The target was an S24 family peptidase from an Alphaproteobacteria bacterium: MTGTEPIPVRSAARGGGDQEMFLEDGPIGYTPRPSNLNGVRGAYAIYMIGDSMEPRYQQGWLLHVNPFKPAIRGRDVVVYKKDKAALIKQFVGWERDALVLRQLNPARELKIPREEVAEVHLVVGVDQEG

The starting antibody Fv, numbered sequentially along each chain, was: VH: QVQLKQSGPGLVAPSQSLSITCTVSGFSATIYGYSWVRQPPGKGLEWLGVIIGDVSELYNSALKSRLTISKDNSKSQVFLKMNSLQSEDTARYYCASSDKENQVMVYWGQGTSVTVSA VL: DVLMTQSPLSLPVSLGDQASISCRSSQSLVDHDGDNLLEWYLQKPGQSPKLLIYKASNRASGVPNRFSGSGSGTDFTLKISRVEAEDLGVYYCFQSFGDVGTFGGGTKLEIK

Folding the sequences together gives this model.
Amino acid sequence: MTGTEPIPVRSAARGGGDQEMFLEDGPIGYTPRPSNLNGVRGAYAIYMIGDSMEPRYQQGWLLHVNPFKPAIRGRDVVVYKKDKAALIKQFVGWERDALVLRQLNPARELKIPREEVAEVHLVVGVDQEG
Amino acid sequence: QVQLKQSGPGLVAPSQSLSITCTVSGFSATIYGYSWVRQPPGKGLEWLGVIIGDVSELYNSALKSRLTISKDNSKSQVFLKMNSLQSEDTARYYCASSDKENQVMVYWGQGTSVTVSA
Amino acid sequence: DVLMTQSPLSLPVSLGDQASISCRSSQSLVDHDGDNLLEWYLQKPGQSPKLLIYKASNRASGVPNRFSGSGSGTDFTLKISRVEAEDLGVYYCFQSFGDVGTFGGGTKLEIK
């Protein structure tokens, strides 16, 4: 059935910064679509890279992403920057000139200039077994 | 106000490729995707595909092997490329844009009439 | 892919009549939030399509309230309470459930 087919798993590599990653071309595979992504256009999954969101997410856990749901304070997001860098962090909110995020490990707040942000996608689930 | 203006060739030889450019003016942060739709003469609308943000392109299942949708954000342009055209690809081709909230095709270009020689 | 079947193919009306157009999908269009991912578009002669209804029942900005959409799951209806000359054209339903969208075959609304 359309809209219930497996979702692509996006490939990413750690960038030069300790908080950033870069998507690679094309998916590395497909994973069963979780029910909370039924009907969602462009839904995907991505592996957690690094330890910045421990203990919430471990390296290699598979995160399920809805690219159309709005970010919600306290929920986790995938942030894409215009230079193609991506981050997985907790969403805090928007300020006039910045996107405010939180990292869990080490705990700290991050700000990304609004003009550098391309997209913000909501994490809606996790599969610990990958 | 968002406006989409299309350009491209009107006549294409069989087995050749089609390229259509959709130039977007009045772009706003609420626009999230760009779709392509075609309409053969006297027939209904056929969805061809969509490019969503910078992350994915999705295509009509029957036409996927012949279609490429791409964009150039610095020029506010969206492109449709279709390979190996035949007479049944004669149609009016539309681009349309959609907002993130509802993901519906709100703003439409004027359409580009494409004839594959018969 | 989802098959979208519209009826009737042609709907002749007199101005001021009520019109009713049916759209049926080959599978449920209800997403994970309970929304029906069904849209209606009008294409007037010589014009680009125009969005009328989204999520089965919500009118797009600027669309008169004489247009209403209803239905859920696989069966959907567009109604026009009092047809005006500007309403003439071809009406298409469209499903946006998941990655691949499909249009219905169209219903031509015309004066009789």
């Amino acid at each position: 059935m359309t809209g219930t087919e497996p979702i692509p798993v996006r490939s990413a590599a750690r960038g030069g910064g300790d908080q950033e990653m870069f998507l690679e071309d094309g998916p590395i595979g497909y994973t069963p679509r979780p029910s909370n992504l039924n009907g969602v256009r462009g839904a995907y999954a991505i592996y957690m890279i690094g330890d910045s969101m421990e203990p919430r997410y471990q390296q290699g856990w598979l995160l399920h992403v809805n690219p159309f749901k709005p970010a919600i304070r306290g929920r986790d997001v995938v942030v894409y920057k215009k230079d193609k860098a991506a981050l997985i962090k907790q969403f805090v909110g928007w300020e006039r000139d910045a996107l405010v995020l939180r990292q869990l490990n080490p705990a700290r707040e991050l700000k990304i200039p609004r003009e550098e942000v391309a997209e913000v996608h909501l994490v809606v689930g996790v599969d610990q077994e990958g | 106000q968002v406006q989409l203006k299309q350009s491209g060739p009107g006549l294409v030889a069989p087995s050749q490729s089609l390229s259509i450019t959709c130039t977007v003016s009045g772009f706003s942060a609420t626009i999230y995707g760009y779709s392509w739709v075609r309409q053969p003469p006297g027939k209904g609308l056929e969805w061809l595909g969509v490019i969503i943000g910078d992350v994915s392109e999705l295509y009509n299942s029957a036409l996927k092997s012949r279609l490429t949708i791409s964009k150039d954000n610095s020029k506010s342009q969206v492109f449709l490329k279709m390979n190996s055209l035949q007479s049944e690809d004669t149609a009016r081709y539309y681009c349309a844009s959609s907002d993130k909230e509802n993901q519906v095709m709100v703003y439409w270009g004027q359409g580009t009439s494409v004839t594959v020689s018969a | 892919d989802v098959l979208m079947t519209q009826s009737p193919l042609s709907l002749p009306v007199s101005l001021g009549d009520q019109a009713s157009i049916s759209c049926r999908s080959s599978q449920s269009l209800v997403d994970h939030d309970g929304d029906n991912l069904l849209e209606w578009y009008l294409q007037k002669p010589g014009q680009s399509p125009k969005l009328l209804i989204y999520k089965a029942s919500n009118r797009a900005s600027g669309v008169p309230n004489r247009f209403s959409g209803s239905g859920s799951g696989t069966d959907f209806t567009l109604k026009i309470s009092r047809v005006e000359a500007e309403d003439l054209g071809v009406y298409y339903c469209f499903q946006s459930f998941g990655d691949v969208g499909t249009f219905g075959g169209g219903t031509k609304l015309e004066i009789k």

All structures and binding outcomes here were computed rather than measured.

## Step 1: VH 55, VL 98

Due to VH p.Val55Ile and VL p.Gly98Ser, the predicted interaction was reinforced. In CDR-H2, VH Ile55 stayed against target His121 but left Tyr80. In CDR-L3, VL Ser98 traded glycine's backbone hydrogen bond with target Gly39 for a bond to Glu5, a carboxylate suited to serine's hydroxyl. Neighboring VL Asp99 gained a salt bridge with target Arg33. Both changes entered the template, the best design so far.

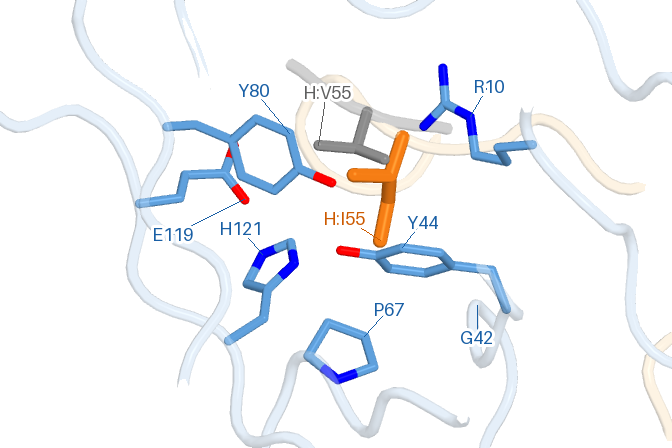
VH p.Val55Ile near target Tyr80 and His121, with the old side chain gray, the new one orange and target residues blue. These views use one predicted model apiece and draw its polar contacts as dashes; the text follows the consensus of the predictions, so the two can differ.

## Step 2: VH 56, VL 37 and 98

In this binder, VH p.Ser56Gly, VL p.Leu37Phe and VL p.Ser98Gln did not appreciably alter predicted binding. The longer VL Gln98 reached target Arg33 and Gly39, VL Phe37 met Arg41, and VH Gly56 remained peripheral. However, the pose shifted and VH Tyr32 lost its hydrogen bonds to target Glu119 and His121, perhaps cancelling the gains. The template stayed.

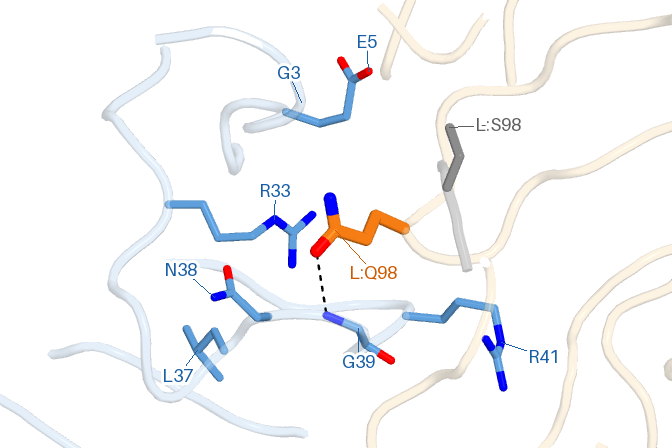
VL p.Ser98Gln near target Glu5, Arg33 and Gly39.

## Step 3: VH 32, VL 31

The VH p.Tyr32Ala and VL p.Asp31Glu substitutions reduced predicted affinity. In CDR-H1, alanine still touched target Phe68 but lacked the reach and hydroxyl to bond with Glu119 and His121, a likely cause. VL Glu31, like the aspartate, only grazed the target. Both were discarded.

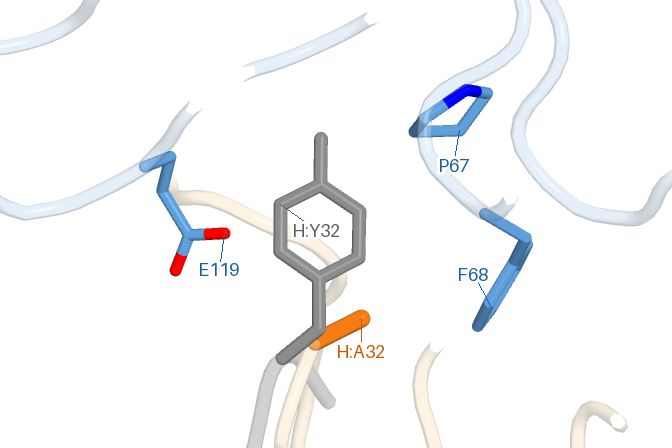
VH p.Tyr32Ala near target Phe68 and Glu119, with the old binder laid onto the new pose.

## Step 4: VH 100, VL 97

Checked in silico, VH p.Lys100Ile with VL p.Phe97Leu looked like a downgrade. The long lysine in CDR-H3 had lain against target Phe68, which the shorter, branched isoleucine scarcely reached. VL Leu97 kept target Gly39 but exchanged Gly3 and Asn38 for Thr2. Either loss could have mattered, and neither change was kept.

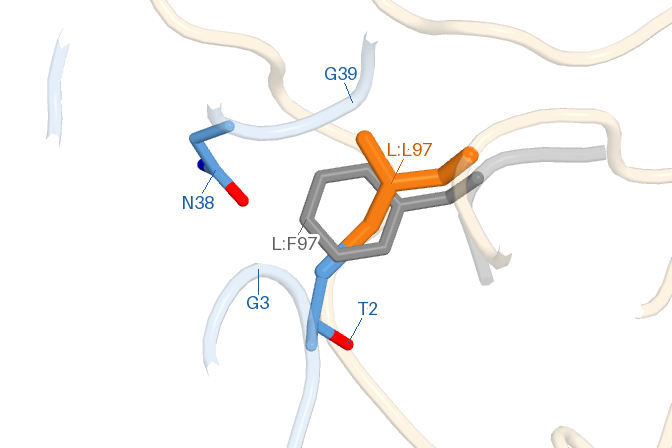
VL p.Phe97Leu near target Gly3, Asn38 and Gly39.

## Step 5: VH 52, VL 97 and 99

For the variant carrying VH p.Ile52Leu, VL p.Phe97Met and VL p.Asp99Gly, modelled binding was far weaker than the template's. VH Leu52 lost target Phe68, and VL Met97 lost Gly3 while bonding to the Gly39 backbone. VL Gly99 gave up the salt bridge with target Arg33, plausibly a substantial cost. All three were set aside.

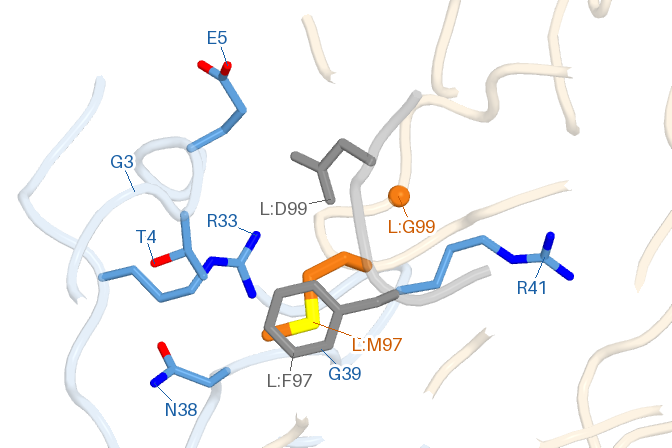
VL p.Phe97Met and p.Asp99Gly near target Arg33, Asn38 and Gly39.

## Step 6: VL 33 and 37

For VL p.Asp33Glu with VL p.Leu37Lys, predicted binding held steady. In CDR-L1, glutamate kept the negative charge but lost the salt bridge to target Lys69. Lysine replaced leucine's packing against target Gly39 with a hydrogen bond to its backbone. Either the bridge mattered little or the new bond compensated. The template was unchanged.

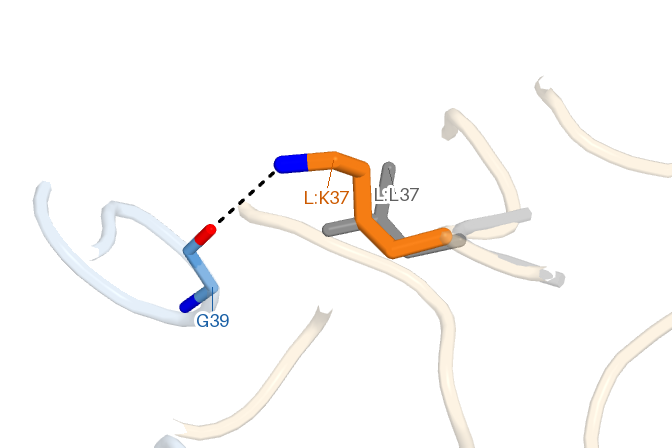
VL p.Leu37Lys beside target Gly39.

## Step 7: VH 100, VL 99

Due to VH p.Lys100Arg and VL p.Asp99Tyr, the predicted interaction was severely undermined. VH Arg100 left target Phe68 to bond with the Pro67 backbone. VL Tyr99 spread across target Glu5, Ile7, Pro8, Arg33 and Arg41, but could offer Arg33 only a hydrogen bond. The wider contact apparently failed to offset the lost salt bridge and Phe68 packing, and the pair was dropped.

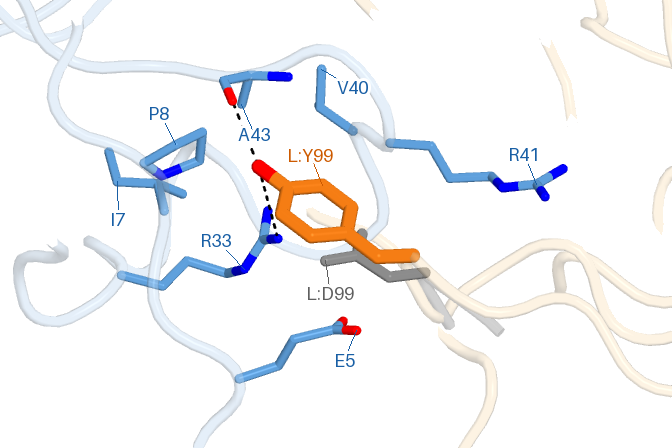
VL p.Asp99Tyr among target Glu5, Ile7, Pro8, Arg33 and Arg41.

## Step 8: VL 33 and 37

In this binder, VL p.Asp33Trp and VL p.Leu37Phe sharply reduced predicted binding. The complex could not be modelled reliably, so new contacts were unknown. Since VL Phe37 had been tolerated in step 2, suspicion fell on the bulky, uncharged tryptophan replacing the partner of target Lys69. Neither was retained.

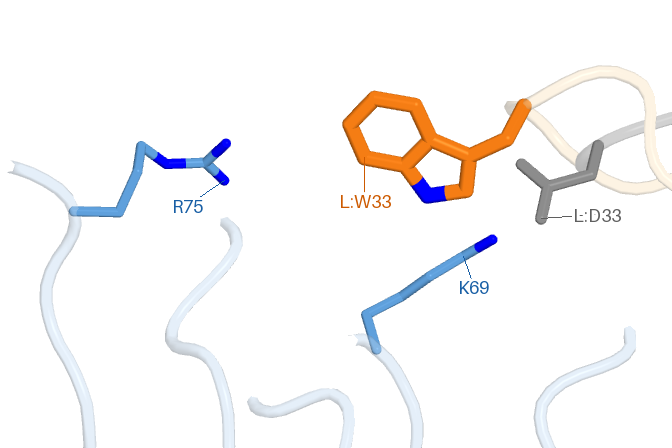
VL p.Asp33Trp near target Lys69 and Arg75.

## Step 9: VH 32, VL 100

The VH p.Tyr32Trp and VL p.Val100Pro substitutions greatly reduced predicted affinity, and the pose was again uncertain. Tryptophan lacked the hydroxyl suited to target Glu119 and His121, while proline, replacing a valine that merely brushed Glu5, might have distorted CDR-L3. Both explanations remained conjecture, and the template stood.

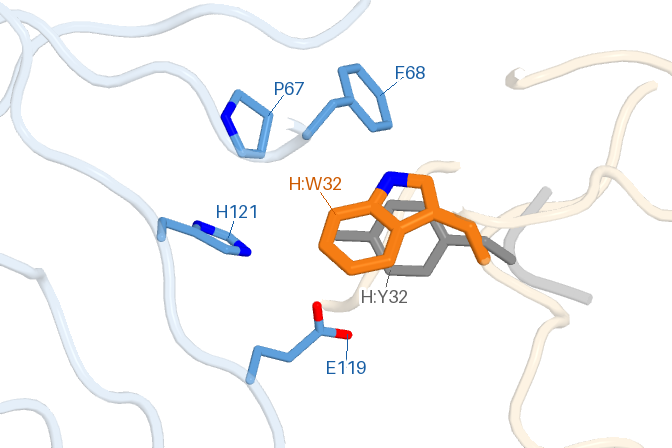
VH p.Tyr32Trp near target Phe68, Glu119 and His121.

## Step 10: VL 33 and 97

Checked in silico, VL p.Asp33Glu with VL p.Phe97Thr looked like a major downgrade. VL Glu33 again missed the bridge to target Lys69, a loss tolerated in step 6, which implicated the threonine. It touched only target Thr2, whereas the broad phenyl ring had covered Gly3, Asn38 and Gly39. VL Ser98 also lost its bond to target Glu5. Both changes were rejected.

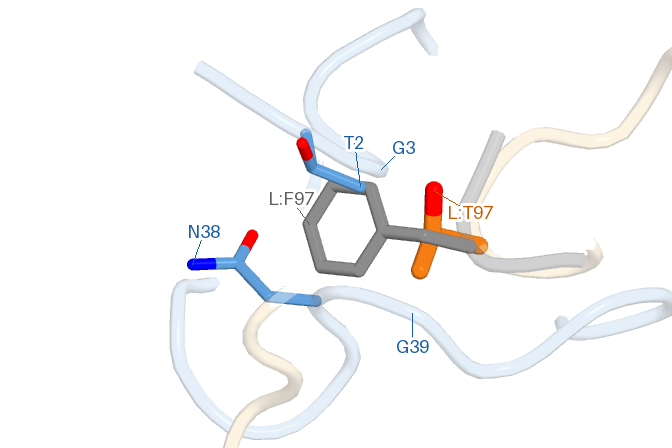
VL p.Phe97Thr near target Thr2, Gly3, Asn38 and Gly39.

## Step 11: VL 97 and 98

For the variant carrying VL p.Phe97Thr and VL p.Ser98Tyr, modelled binding was far weaker than the template's. The pose moved, leaving threonine hardly in contact with target Gly39 and tyrosine against Met1 instead of bonded to Glu5. CDR-L3 seemed to fit poorly with its small and large residues swapped, and the template remained.

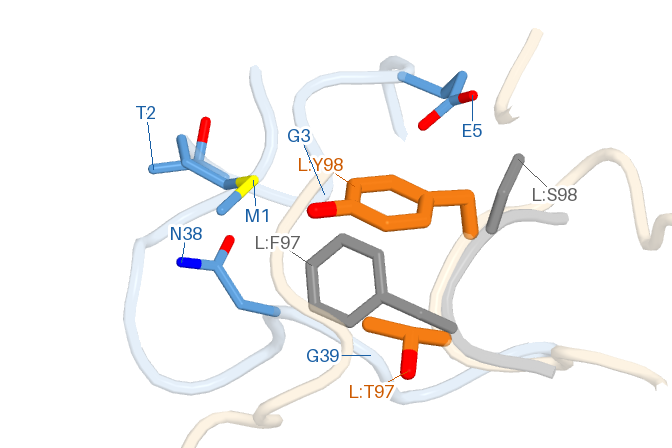
VL p.Phe97Thr and p.Ser98Tyr near target Met1, Glu5 and Gly39.

## Step 12: VH 52, VL 32

For VH p.Ile52Leu with VL p.His32Tyr, predicted binding was higher. VH Leu52 this time preserved both of isoleucine's contacts, target Arg41 and Phe68. VL Tyr32 kept the backbone-to-backbone bond with target Asn38, lost a second bond there, and added packing against Val40, plausibly through its larger ring. The gain came despite VL Asp33 losing its bridge to target Lys69. Both changes joined the template.

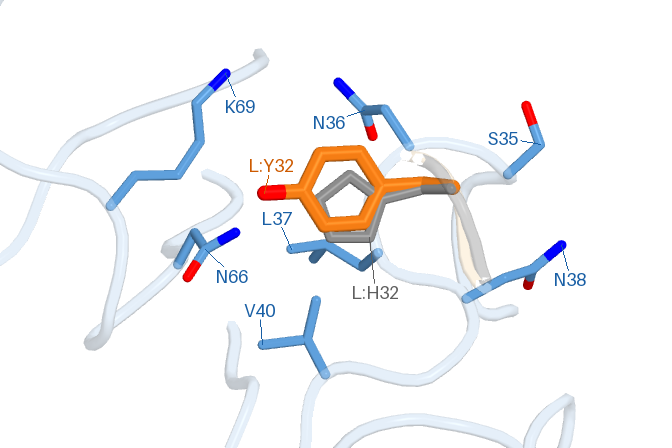
VL p.His32Tyr near target Asn36, Asn38, Val40 and Lys69.

## Step 13: VH 52, VL 32

Due to VH p.Leu52Ile and VL p.Tyr32Val, the predicted interaction was undermined. Restoring isoleucine left that position's contacts unchanged. Valine kept the backbone bond with target Asn38 and touched Leu37, but no longer reached Val40 or Lys69, suggesting that the ring's reach mattered. Neither change advanced.

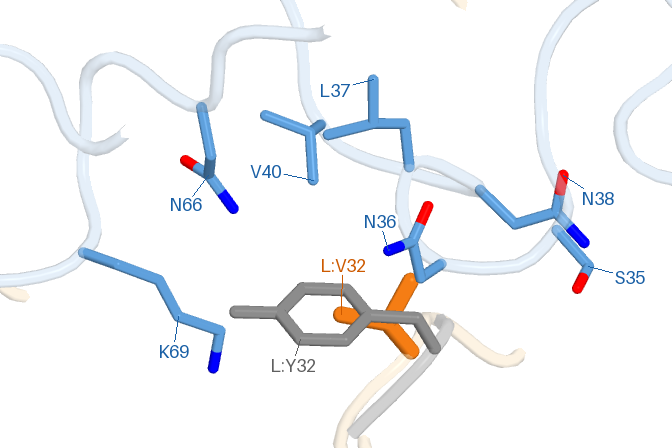
VL p.Tyr32Val near target Leu37, Asn38, Val40 and Lys69.

## Step 14: VL 32 and 98

In this binder, VL p.Tyr32His and VL p.Ser98Asp reduced predicted binding. Histidine regained its extra bond to target Asn38 but lost Val40 and Lys69. Aspartate formed a salt bridge with target Arg33, yet put a negative charge near Glu5, where repulsion may have offset it. The template was kept.

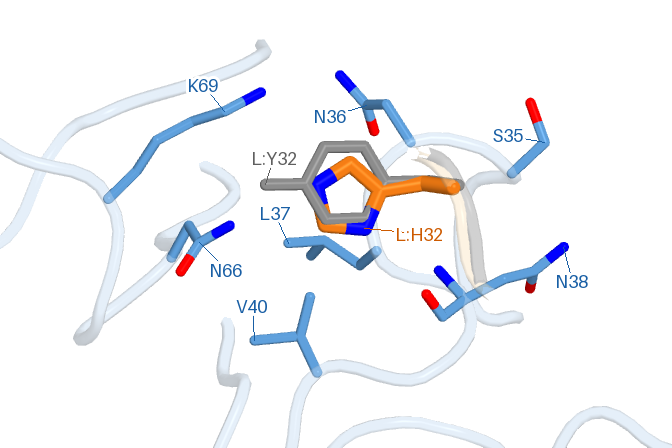
VL p.Tyr32His near target Asn36, Asn38, Val40 and Lys69.

## Step 15: VH 56, 101 and 106

The VH p.Ser56Ile, VH p.Glu101Lys and VH p.Val106Glu substitutions enhanced predicted affinity. Serine had only skimmed target Gly42, whereas isoleucine settled against both Gly42 and Pro67, a surface suited to a nonpolar side chain. VH Leu58 also reached target Gly42. The two CDR-H3 positions made no lasting contact before or after, though indirect effects remained possible. All three entered the template.

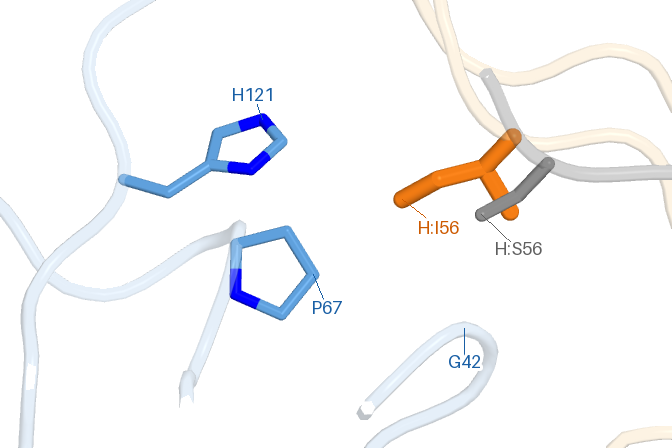
VH p.Ser56Ile near target Gly42 and Pro67.

## Step 16: VH 29 and 102

Checked in silico, VH p.Ala29Leu with VH p.Asn102Thr looked like a wash. Neither position steadily engaged the target with either side chain, which probably explained the indifference. The template carried on without them.

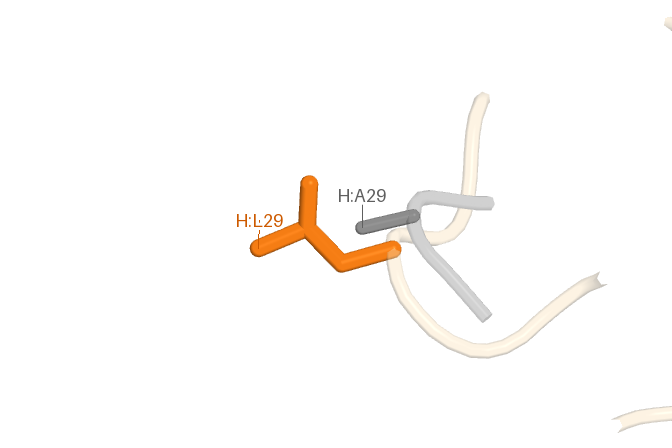
VH p.Ala29Leu, with no target residue close enough to be drawn.

## Step 17: VH 55, VL 31 and 98

For the variant carrying VH p.Ile55Met, VL p.Asp31Glu and VL p.Ser98Gly, modelled binding was weaker than the template's. Methionine kept target Tyr80 but exchanged His121 for Leu23, while glutamate moved against Gly39 and Val40. Glycine bonded to target Gly39 and Arg41 through its backbone, but both it and VL Asp99 lost their bonds to Glu5, possibly outweighing the additions. None was adopted.

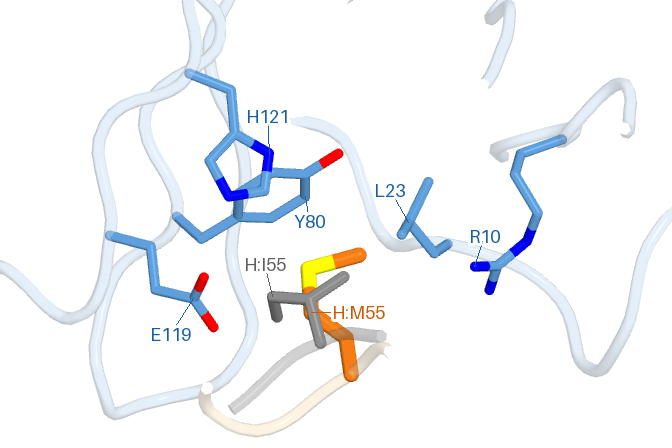
VH p.Ile55Met near target Leu23, Tyr80 and His121.

## The final design and the target's preferences

The best design was the template from step 15: VH: QVQLKQSGPGLVAPSQSLSITCTVSGFSATIYGYSWVRQPPGKGLEWLGVILGDIIELYNSALKSRLTISKDNSKSQVFLKMNSLQSEDTARYYCASSDKKNQVMEYWGQGTSVTVSA VL: DVLMTQSPLSLPVSLGDQASISCRSSQSLVDYDGDNLLEWYLQKPGQSPKLLIYKASNRASGVPNRFSGSGSGTDFTLKISRVEAEDLGVYYCFQSFSDVGTFGGGTKLEIK

It carried VH p.Ile52Leu, p.Val55Ile, p.Ser56Ile, p.Glu101Lys and p.Val106Glu, with VL p.His32Tyr and p.Gly98Ser. Its interface was confidently modelled, and its predicted binding far exceeded the starting design's.

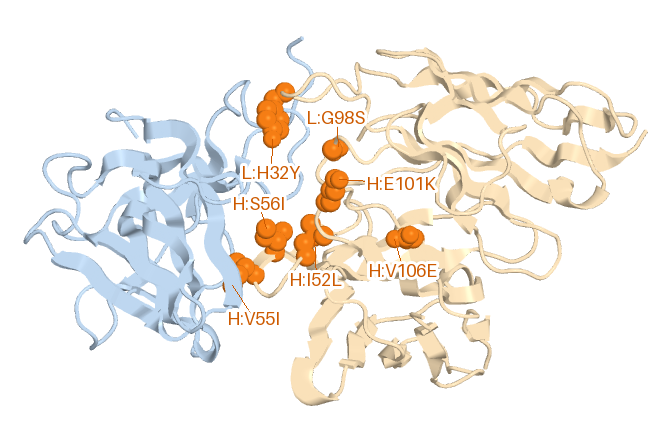
The final complex, with the target pale blue, the binder pale orange and side chains differing from the start as orange spheres.

Because changes came in groups, individual preferences remained inferences. In VH, the predictions favored Tyr32 bonding to target Glu119 and surrounding Phe68 together with VH Leu52, Lys100 and Gln103. They also favored branched nonpolar side chains in CDR-H2: VH Ile55 against target Tyr80 and His121, and VH Ile56 against Gly42 and Pro67.

In VL, they favored aromatic rings at 32 and 97 along the target's Asn36 to Val40 loop, a small hydroxyl side chain at 98 for target Glu5, and aspartate at 99 for Arg33. The salt bridge to target Lys69 appeared dispensable. The predictions argued against shrinking those rings, replacing VH Tyr32 or Lys100, removing the charge at VL 99, or placing tryptophan at VL 33.